The target is an NAD(P)-binding domain-containing protein from Actinomycetes.

Target sequence: MLADQGETLTLFARDTSRIHAVPEGAAVIQGDVNDRVTLAQAVRGQDVVYANLAGDIDRQAQAVVETMQAEGVQRLIFVTALGIYREVPGAFGRWNRDTIGEATLDTYAAASDTVEASTLDYTVLRPAWLSDADEINYQTTRRDEPFRGTTVSRRSVAALVADLVANPDTHIRENLGVNKPSTDGDRPVW

Starting nanobody, numbered sequentially along the chain: QVQLVESGGGSVQAGGSLRLSCAASGSIFSIDDMGWYRQAPGKQRELVAAITREGRTDYADFVKGRFTISRDNAKNTVYLQMNSLKPEDTAVYYCKATLYFGGNDDAAVDYWGQGTQVTVSS

Folding the sequences together gives this model.
């Protein structure tokens, strides 16, 4: 299976971050997904797929969508980043684009577009800059409203993902910015 | 932009100690991860030690308890205390600072210092 993703099954890049309430029936896809057979085996029979991809994210998003459709698995939680739609306002938005880079943001946007063009029951997440703060404190914004705040803890994003897994009929076909309230500024506020 | 300035390098006899410092300055006031890498002649740059804003550390296997990384968040400065130095530790040591976005460690922006030479004589 994708048991090798077990060392990265802490759904957020660092060993100290994890989703505590992930039920059985969830596939966790993290990192580079190069092997369609392995991907199919991981997805088959699952109730939900969580994807937090690395590498050629646009091509990999297509592989995930196609595999889920072929296996008849509908629920996808797909992680991207803030700023992929130029939705981050003001000086922070400019700093964000300059710092991450247009090419990287375009790649994430293309991946998100692939997911949104599918028939899957998706939720796309666009987290702010990440912190290791030991807190669960976040708000969400829609795709069509300005992104708020500048940071969010890894624990907060994990909590949101766990909530989506536990409540699979929520935020279907939605794209959510995720941030810690009251962190507005021209630069990330931790 | 962010600028990283290393100091504390130099020459020392085997068994000796050095303390490296790296101060971050520029438009970013608070850095997420900081760390030290090294590159010996003809070799690839390799991780020595890293430390998060919250103080969690990660060391390369070859360190074996000889080096200690620490940081002062108020000064955006990272330190590497290097004890029991061996000739094999001879390298240019680079400071790295990282910010993360997008929910995983591969979604990151890295800043590098210019490097400081450490030379360990037999």
């Amino acid at each position: 299976m994708l048991a090798d993703q077990g060392e990265t099954l802490t759904l957020f890049a660092r060993d100290t971050s994890r989703i505590h309430a992930v039920p059985e029936g969830a596939a966790v896809i993290q990192g580079d997904v190069n092997d369609r057979v392995t991907l199919a085996q991981a997805v088959r029979g699952q109730d939900v797929v969580y994807a937090n991809l690395a590498g050629d994210i646009d091509r990999q998003a297509q592989a995930v969508v196609e595999t889920m459709q072929a296996e008849g698995v509908q629920r996808l939680i797909f992680v991207t980043a803030l700023g992929i739609y130029r939705e981050v306002p003001g000086a922070f938005g400019r700093w964000n684009r300059d710092t991450i880079g247009e090419a990287t943001l375009d790649t994430y946007a293309a991946a998100s577009d692939t997911v949104e063009a599918s028939t899957l029951d998706y939720t796309v997440l666009r987290p702010a800059w990440l912190s290791d703060a030991d807190e669960i404190n976040y708000q969400t914004t829609r795709r069509d409203e300005p992104f708020r705040g500048t940071t969010v803890s890894r624990r907060s994003v994990a909590a949101l993902v766990a909530d989506l897994v536990a409540n699979p009929d929520t935020h279907i076909r939605e794209n959510l910015g995720v941030n810690k309230p009251s962190t507005d500024g021209d630069r990330p506020v931790w | 932009q962010v600028q990283l300035v290393e100091s504390g390098g130099g020459s020392v006899q085997a068994g000796g100690s050095l303390r490296l410092s790296c101060a971050a300055s520029g438009s970013i006031f608070s850095i997420d991860d900081m760390g030290w890498y090294r590159q010996a002649p003809g070799k690839q740059r390799e991780l020595v030690a890293a430390i998060t804003r919250e103080g969690r550390t990660d060391y390369a296997d070859f360190v074996k308890g000889r080096f200690t990384i620490s940081r002062d968040n108020a000064k955006n400065t990272v330190y590497l205390q290097m004890n029991s130095l061996k000739p094999e530790d001879t390298a240019v040591y680079y400071c790295k600072a990282t910010l993360y976005f997008g929910g995983n460690d591969d979604a990151a922006v890295d800043y590098w210092g210019q490097g400081t030479q450490v030379t360990v004589s037999s």

All structures here are computed, so every effect on binding is a prediction rather than a measurement.

## Ile28 to Val

The binder's Ile28, in CDR1, has no lasting contact with the target. What does shortening it to Val do? Predicted affinity is essentially unchanged. Val makes no lasting contact either, and the starting design remains the running best.

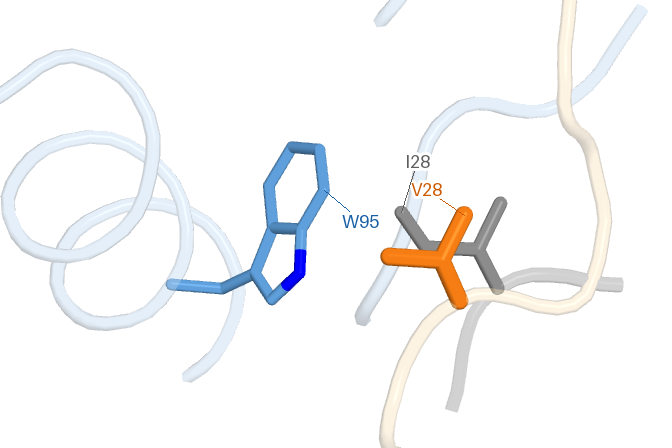
Ile28 to Val near target Trp95, with the old side chain gray, the new one orange and target residues blue. Throughout, dashed lines are the polar contacts of just the one model drawn; the description keeps to bonds found in a majority of the models.

## Asp32 to Asn

In CDR1, Asp32 forms a salt bridge with target Arg154 but lies near the target's negative Asp132. Is neutral Asn preferable? The design is a better predicted binder and becomes the running best. Asn holds no steady contact, and binder Asp33 now lies near Asp132. Relieving repulsion at position 32 may outweigh the lost salt bridge.

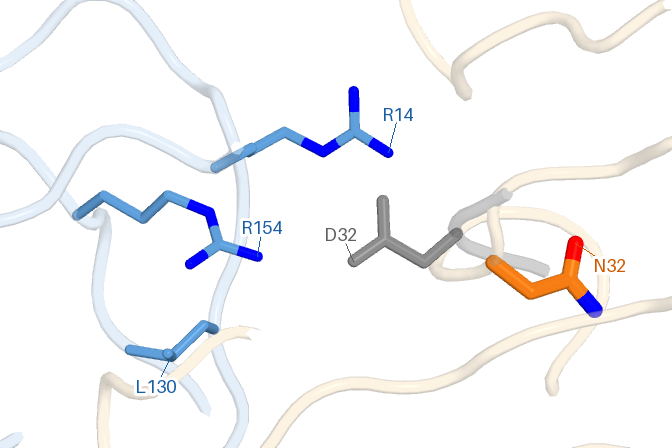
Asp32 to Asn, with target Arg14, Leu130 and Arg154.

## Tyr100 to Asn

Tyr100, in CDR3, rests against target Leu130 and Arg154 and shares a backbone hydrogen bond with Leu130. Can Asn take its place? Predicted affinity is much lower, so Tyr stays. Asn keeps the backbone bond and hydrogen-bonds to Arg154, but the packing disappears and the binder shifts. The broad ring probably supplies support that a small amide cannot.

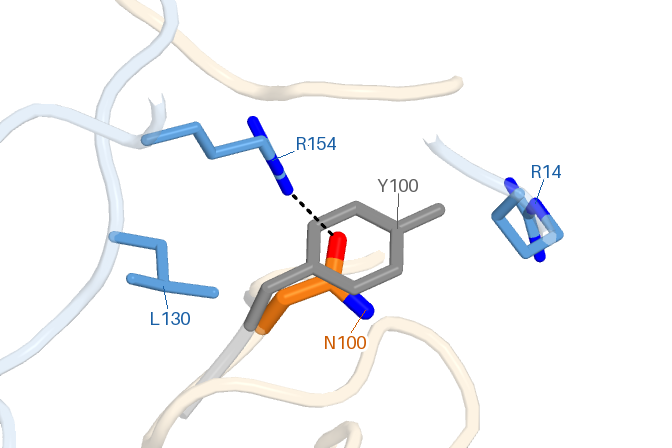
Tyr100 to Asn, with target Arg14, Leu130 and Arg154.

## Gly102 to Ser

CDR3's Gly102 only grazes target Asn52, Thr80 and Leu130. How does Ser fare here? Predicted affinity hardly moves, and Gly is retained. Ser hydrogen-bonds to the target's Thr80 backbone and touches its Tyr108, but binder Asn104 loses hydrogen bonds to target Asn52 and Leu53. Gains and losses along the loop may cancel.

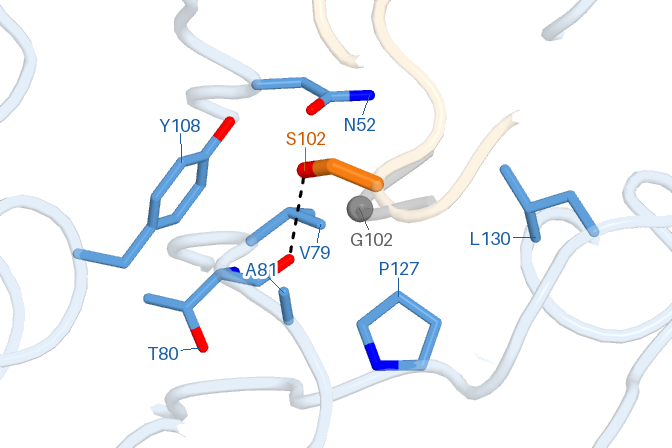
Gly102 to Ser, with target Asn52, Thr80, Tyr108 and Leu130.

## Asp33 to His, Asn104 to Ser

Asp33, in CDR1, pairs with target Arg14 but sits near target Asp132, while CDR3's Asn104 hydrogen-bonds to target Asn52 and Leu53. What happens with His at 33 and Ser at 104? This better predicted binder becomes the running best. His33 gives up the salt bridge and hydrogen-bonds to Asp132, and Ser104 keeps a backbone bond to Asn52. Turning repulsion into a hydrogen bond plausibly helps, though neither mutation is tested alone.

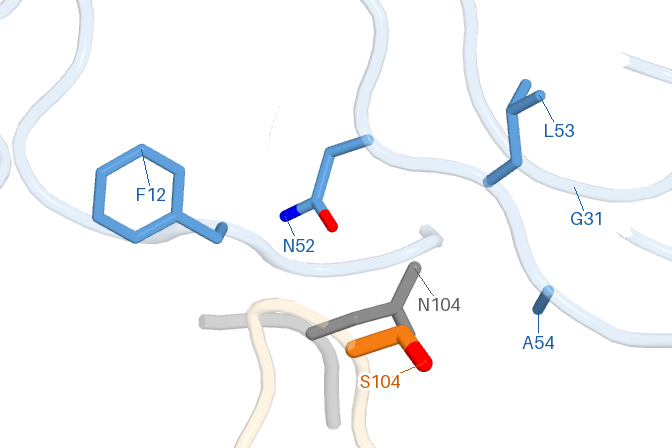
Asn104 to Ser, with target Asn52, Leu53 and Ala54.

## Tyr111 to Thr

Tyr111, at the end of CDR3, just brushes target Thr99. Will the smaller Thr serve? The design is a poorer predicted binder and is dropped. Thr has no steady contact, and binder Asp105 now sits near the target's like-charged Asp15. These small differences do not clearly explain the loss; the ring may help shape the loop.

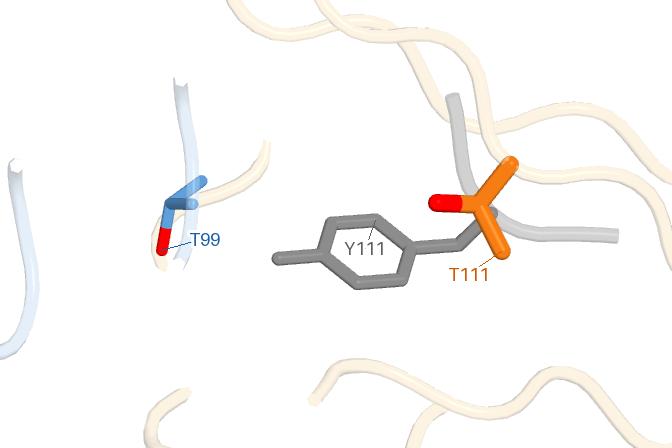
Tyr111 to Thr, with target Thr99.

## Ser104 to Gln, Val109 to Glu

Within CDR3, Ser104 bonds through its backbone to target Asn52, and Val109 lies against target Thr99 and Trp129. What follows from Gln at 104 and Glu at 109? Predicted affinity is far lower, and neither is kept. The binder cannot be placed reliably, so its contacts are unknown. A charge against Trp129 could be costly, but Gln may also be responsible.

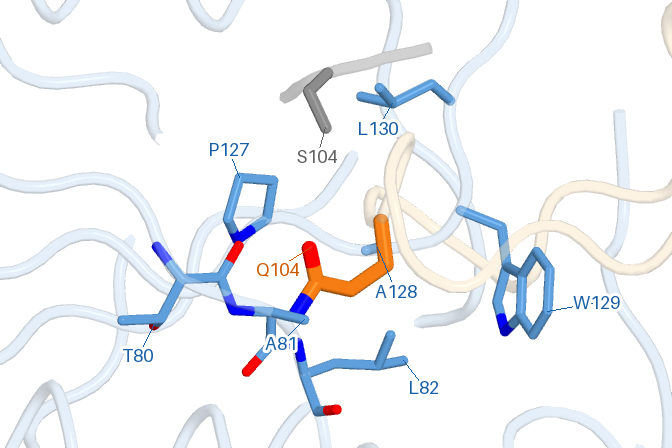
Ser104 to Gln laid onto the earlier design's pose, with target Thr80, Ala81, Trp129 and Leu130.

## Gly102 to Tyr

Gly102 now lightly touches target Thr80, Ala81 and Leu130. How does a Tyr ring do in this spot? The result is a much poorer predicted binder, and Gly stays. No dependable binding arrangement emerges. Since little Ser was tolerated, the ring is probably too large for the space.

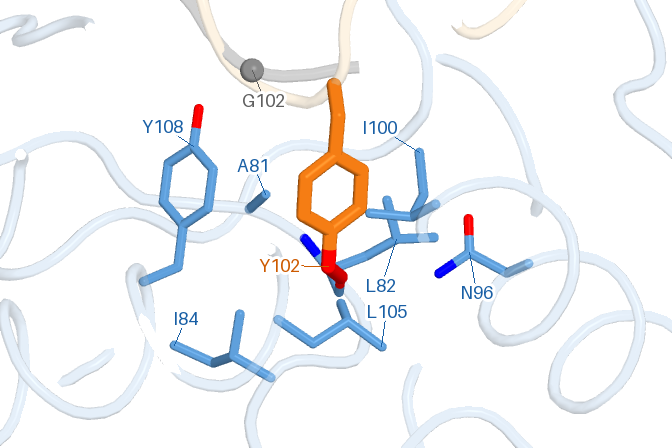
Gly102 to Tyr, with target Ala81, Leu82, Ile100 and Tyr108.

## Phe101 to Ile

CDR3's Phe101 nestles among the target's Ala81, Ile100, Thr104, Tyr108 and Trp129. Can Ile, also hydrophobic, stand in? Predicted affinity is far lower, so Phe remains. The modelled placement is too uncertain to read contacts from. This pocket likely needs the reach and flat shape of Phe as well as its nonpolar character.

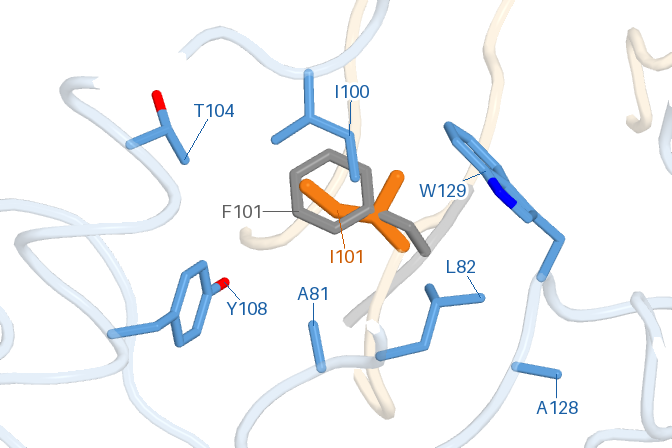
Phe101 to Ile, with target Ala81, Ile100, Thr104, Tyr108 and Trp129.

## Gly103 to Leu

Gly103, in CDR3, offers a backbone hydrogen bond to target Asn52. What comes of adding a Leu side chain? Predicted affinity is higher, making this the running best. Leu keeps the bond and settles against target Val79, Leu130 and Val157, probably filling a vacant hydrophobic patch. The binder also shifts, letting its Glu54 and Ser104 hydrogen-bond to the backbones of target Ala133 and Leu53, respectively.

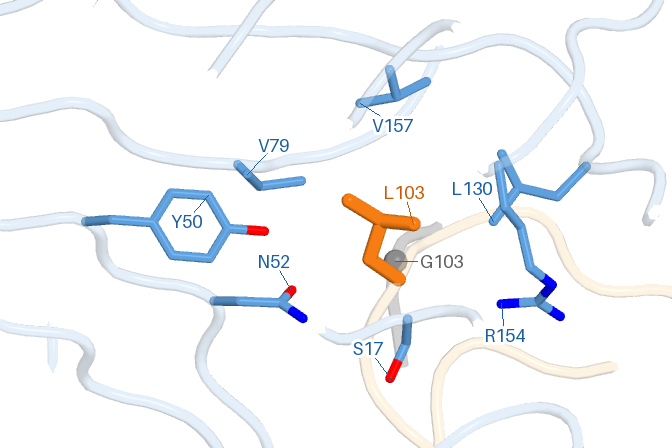
Gly103 to Leu, with target Asn52, Val79, Leu130 and Val157.

## Ser30 to Thr

In CDR1, Ser30 makes a backbone hydrogen bond to target Trp190. Does Thr's extra methyl group matter? The design is a better predicted binder and takes over as the running best. Thr only skims Trp190, while binder Glu54 gains a hydrogen bond to the target's Asp132 backbone. The local contacts do not explain the gain, which may be indirect.

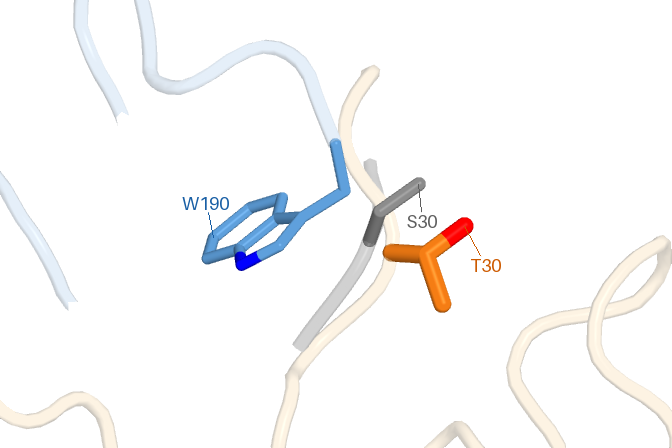
Ser30 to Thr, with target Trp190.

## Thr98 to Ser, Asp105 to Glu

Neither Thr98 nor Asp105, both in CDR3, holds a steady target contact in the running best. What if they become Ser and Glu, respectively? Predicted affinity is about the same, and the pair is set aside. Ser98 still makes no contact, and Glu105 touches target Leu9, apparently to little effect.

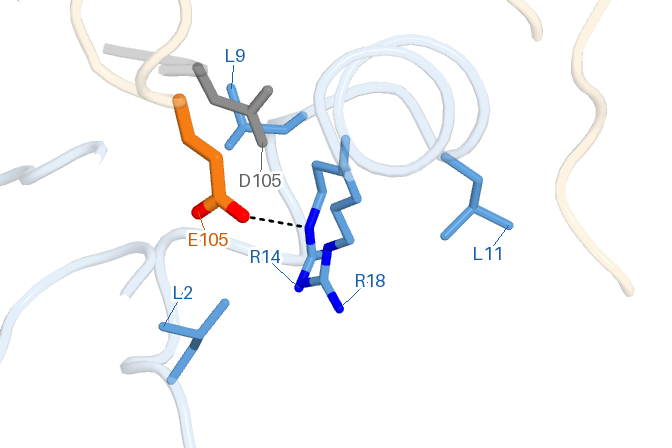
Asp105 to Glu, with target Leu9, Leu11, Arg14 and Arg18.

## Asp105 to Glu

How does the unengaged Asp105 fare as Glu with Thr98 left in place? The design is a comparable predicted binder, so Asp stays. Glu forms a salt bridge with target Arg14, but if that pairing is exposed, water may compete away its benefit.

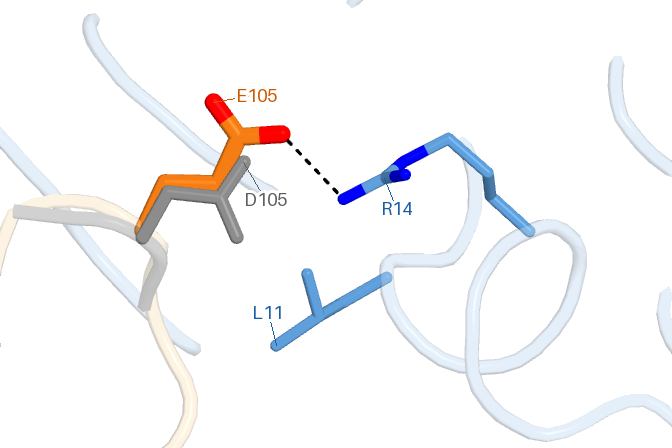
Asp105 to Glu, with target Leu11 and Arg14.

## Arg56 to Lys

Arg56, in CDR2, currently has no lasting target contact. Does Lys change anything? Predicted affinity stays level, and Arg is kept. Lys preserves the charge and only grazes target Phe12 and Thr16, suggesting a peripheral position.

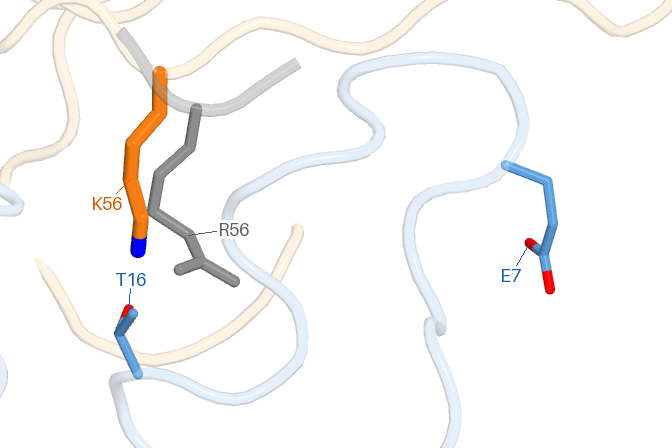
Arg56 to Lys, with target Glu7 and Thr16.

## Phe101 to Tyr, Val109 to Leu

Phe101 occupies the pocket around target Ala81, and Val109 leans on target Thr99 and Trp129. What do the larger Tyr101 and Leu109 bring? The design is a far poorer predicted binder and is discarded. Leu109 keeps Val's partners, but Tyr101 loses Ala81, and binder Leu99 loses target Trp95. The hydroxyl may fit badly or Leu109 may crowd the loop; this design cannot separate the two.

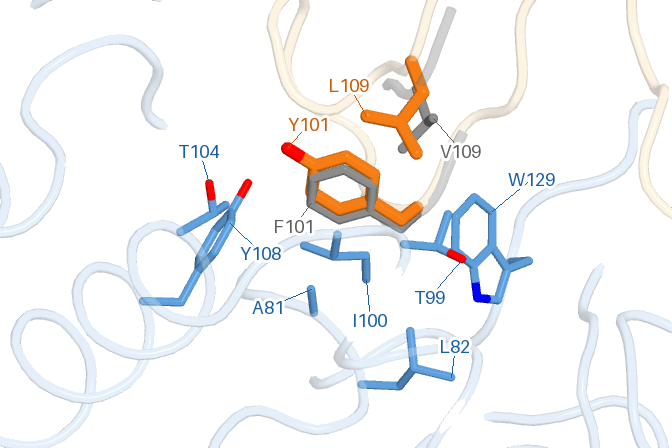
Phe101 to Tyr and Val109 to Leu, with target Ala81, Thr99, Ile100, Tyr108 and Trp129.

## Gly102 to Ser, beside Leu103

Gly102 now sits in light contact with target Thr80, Leu130 and Arg154. How does Ser behave in this setting? Predicted affinity is lower, and Gly is retained. Ser again bonds to the Thr80 backbone, but binder Glu54 loses its bond to the target's Asp132 backbone. With Leu103 in place, the loop may have less freedom to absorb a mutation it once tolerated.

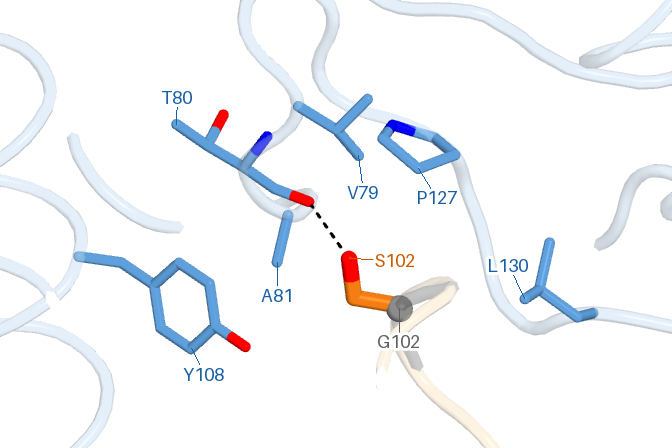
Gly102 to Ser, with target Val79, Thr80, Tyr108 and Leu130.

## What the target wants

The best design overall carries Ser30 to Thr, Asp32 to Asn, Asp33 to His, Gly103 to Leu and Asn104 to Ser. It is a far better predicted binder than the start, with a confidently modelled interface.

Its sequence: QVQLVESGGGSVQAGGSLRLSCAASGSIFTINHMGWYRQAPGKQRELVAAITREGRTDYADFVKGRFTISRDNAKNTVYLQMNSLKPEDTAVYYCKATLYFGLSDDAAVDYWGQGTQVTVSS

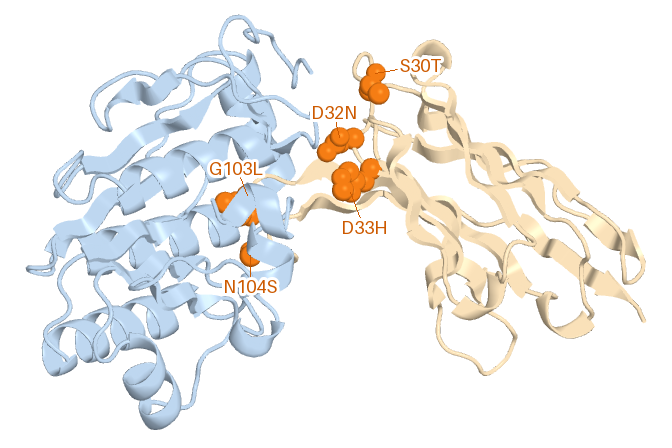
The whole complex, with the target pale blue, the binder pale orange and side chains that differ from the start as orange spheres.

The predictions favor a largely hydrophobic CDR3 core: a Tyr ring at 100 against target Leu130 and Arg154, Phe at 101 in the pocket lined by target Ala81, Tyr108 and Trp129, Gly at 102, and Leu at 103 against target Val79, Leu130 and Val157. Binder Leu99 and Val109 also cover Trp129.

Around this core, they favor uncharged hydrogen-bonding residues near target Asp132. In the best design, Asn32 bonds to the target's Leu130 backbone and His33 to Asp132. Thr30 and Tyr111 are preferred for less clear reasons, while conservative mutations at 28, 56, 98 and 105 matter little.

The predictions argue against acidic residues at 32 and probably 33, a small amide at 100, bulk at 102, and replacing Phe101. Mutations at 109 also warrant caution, although they were tried only alongside others.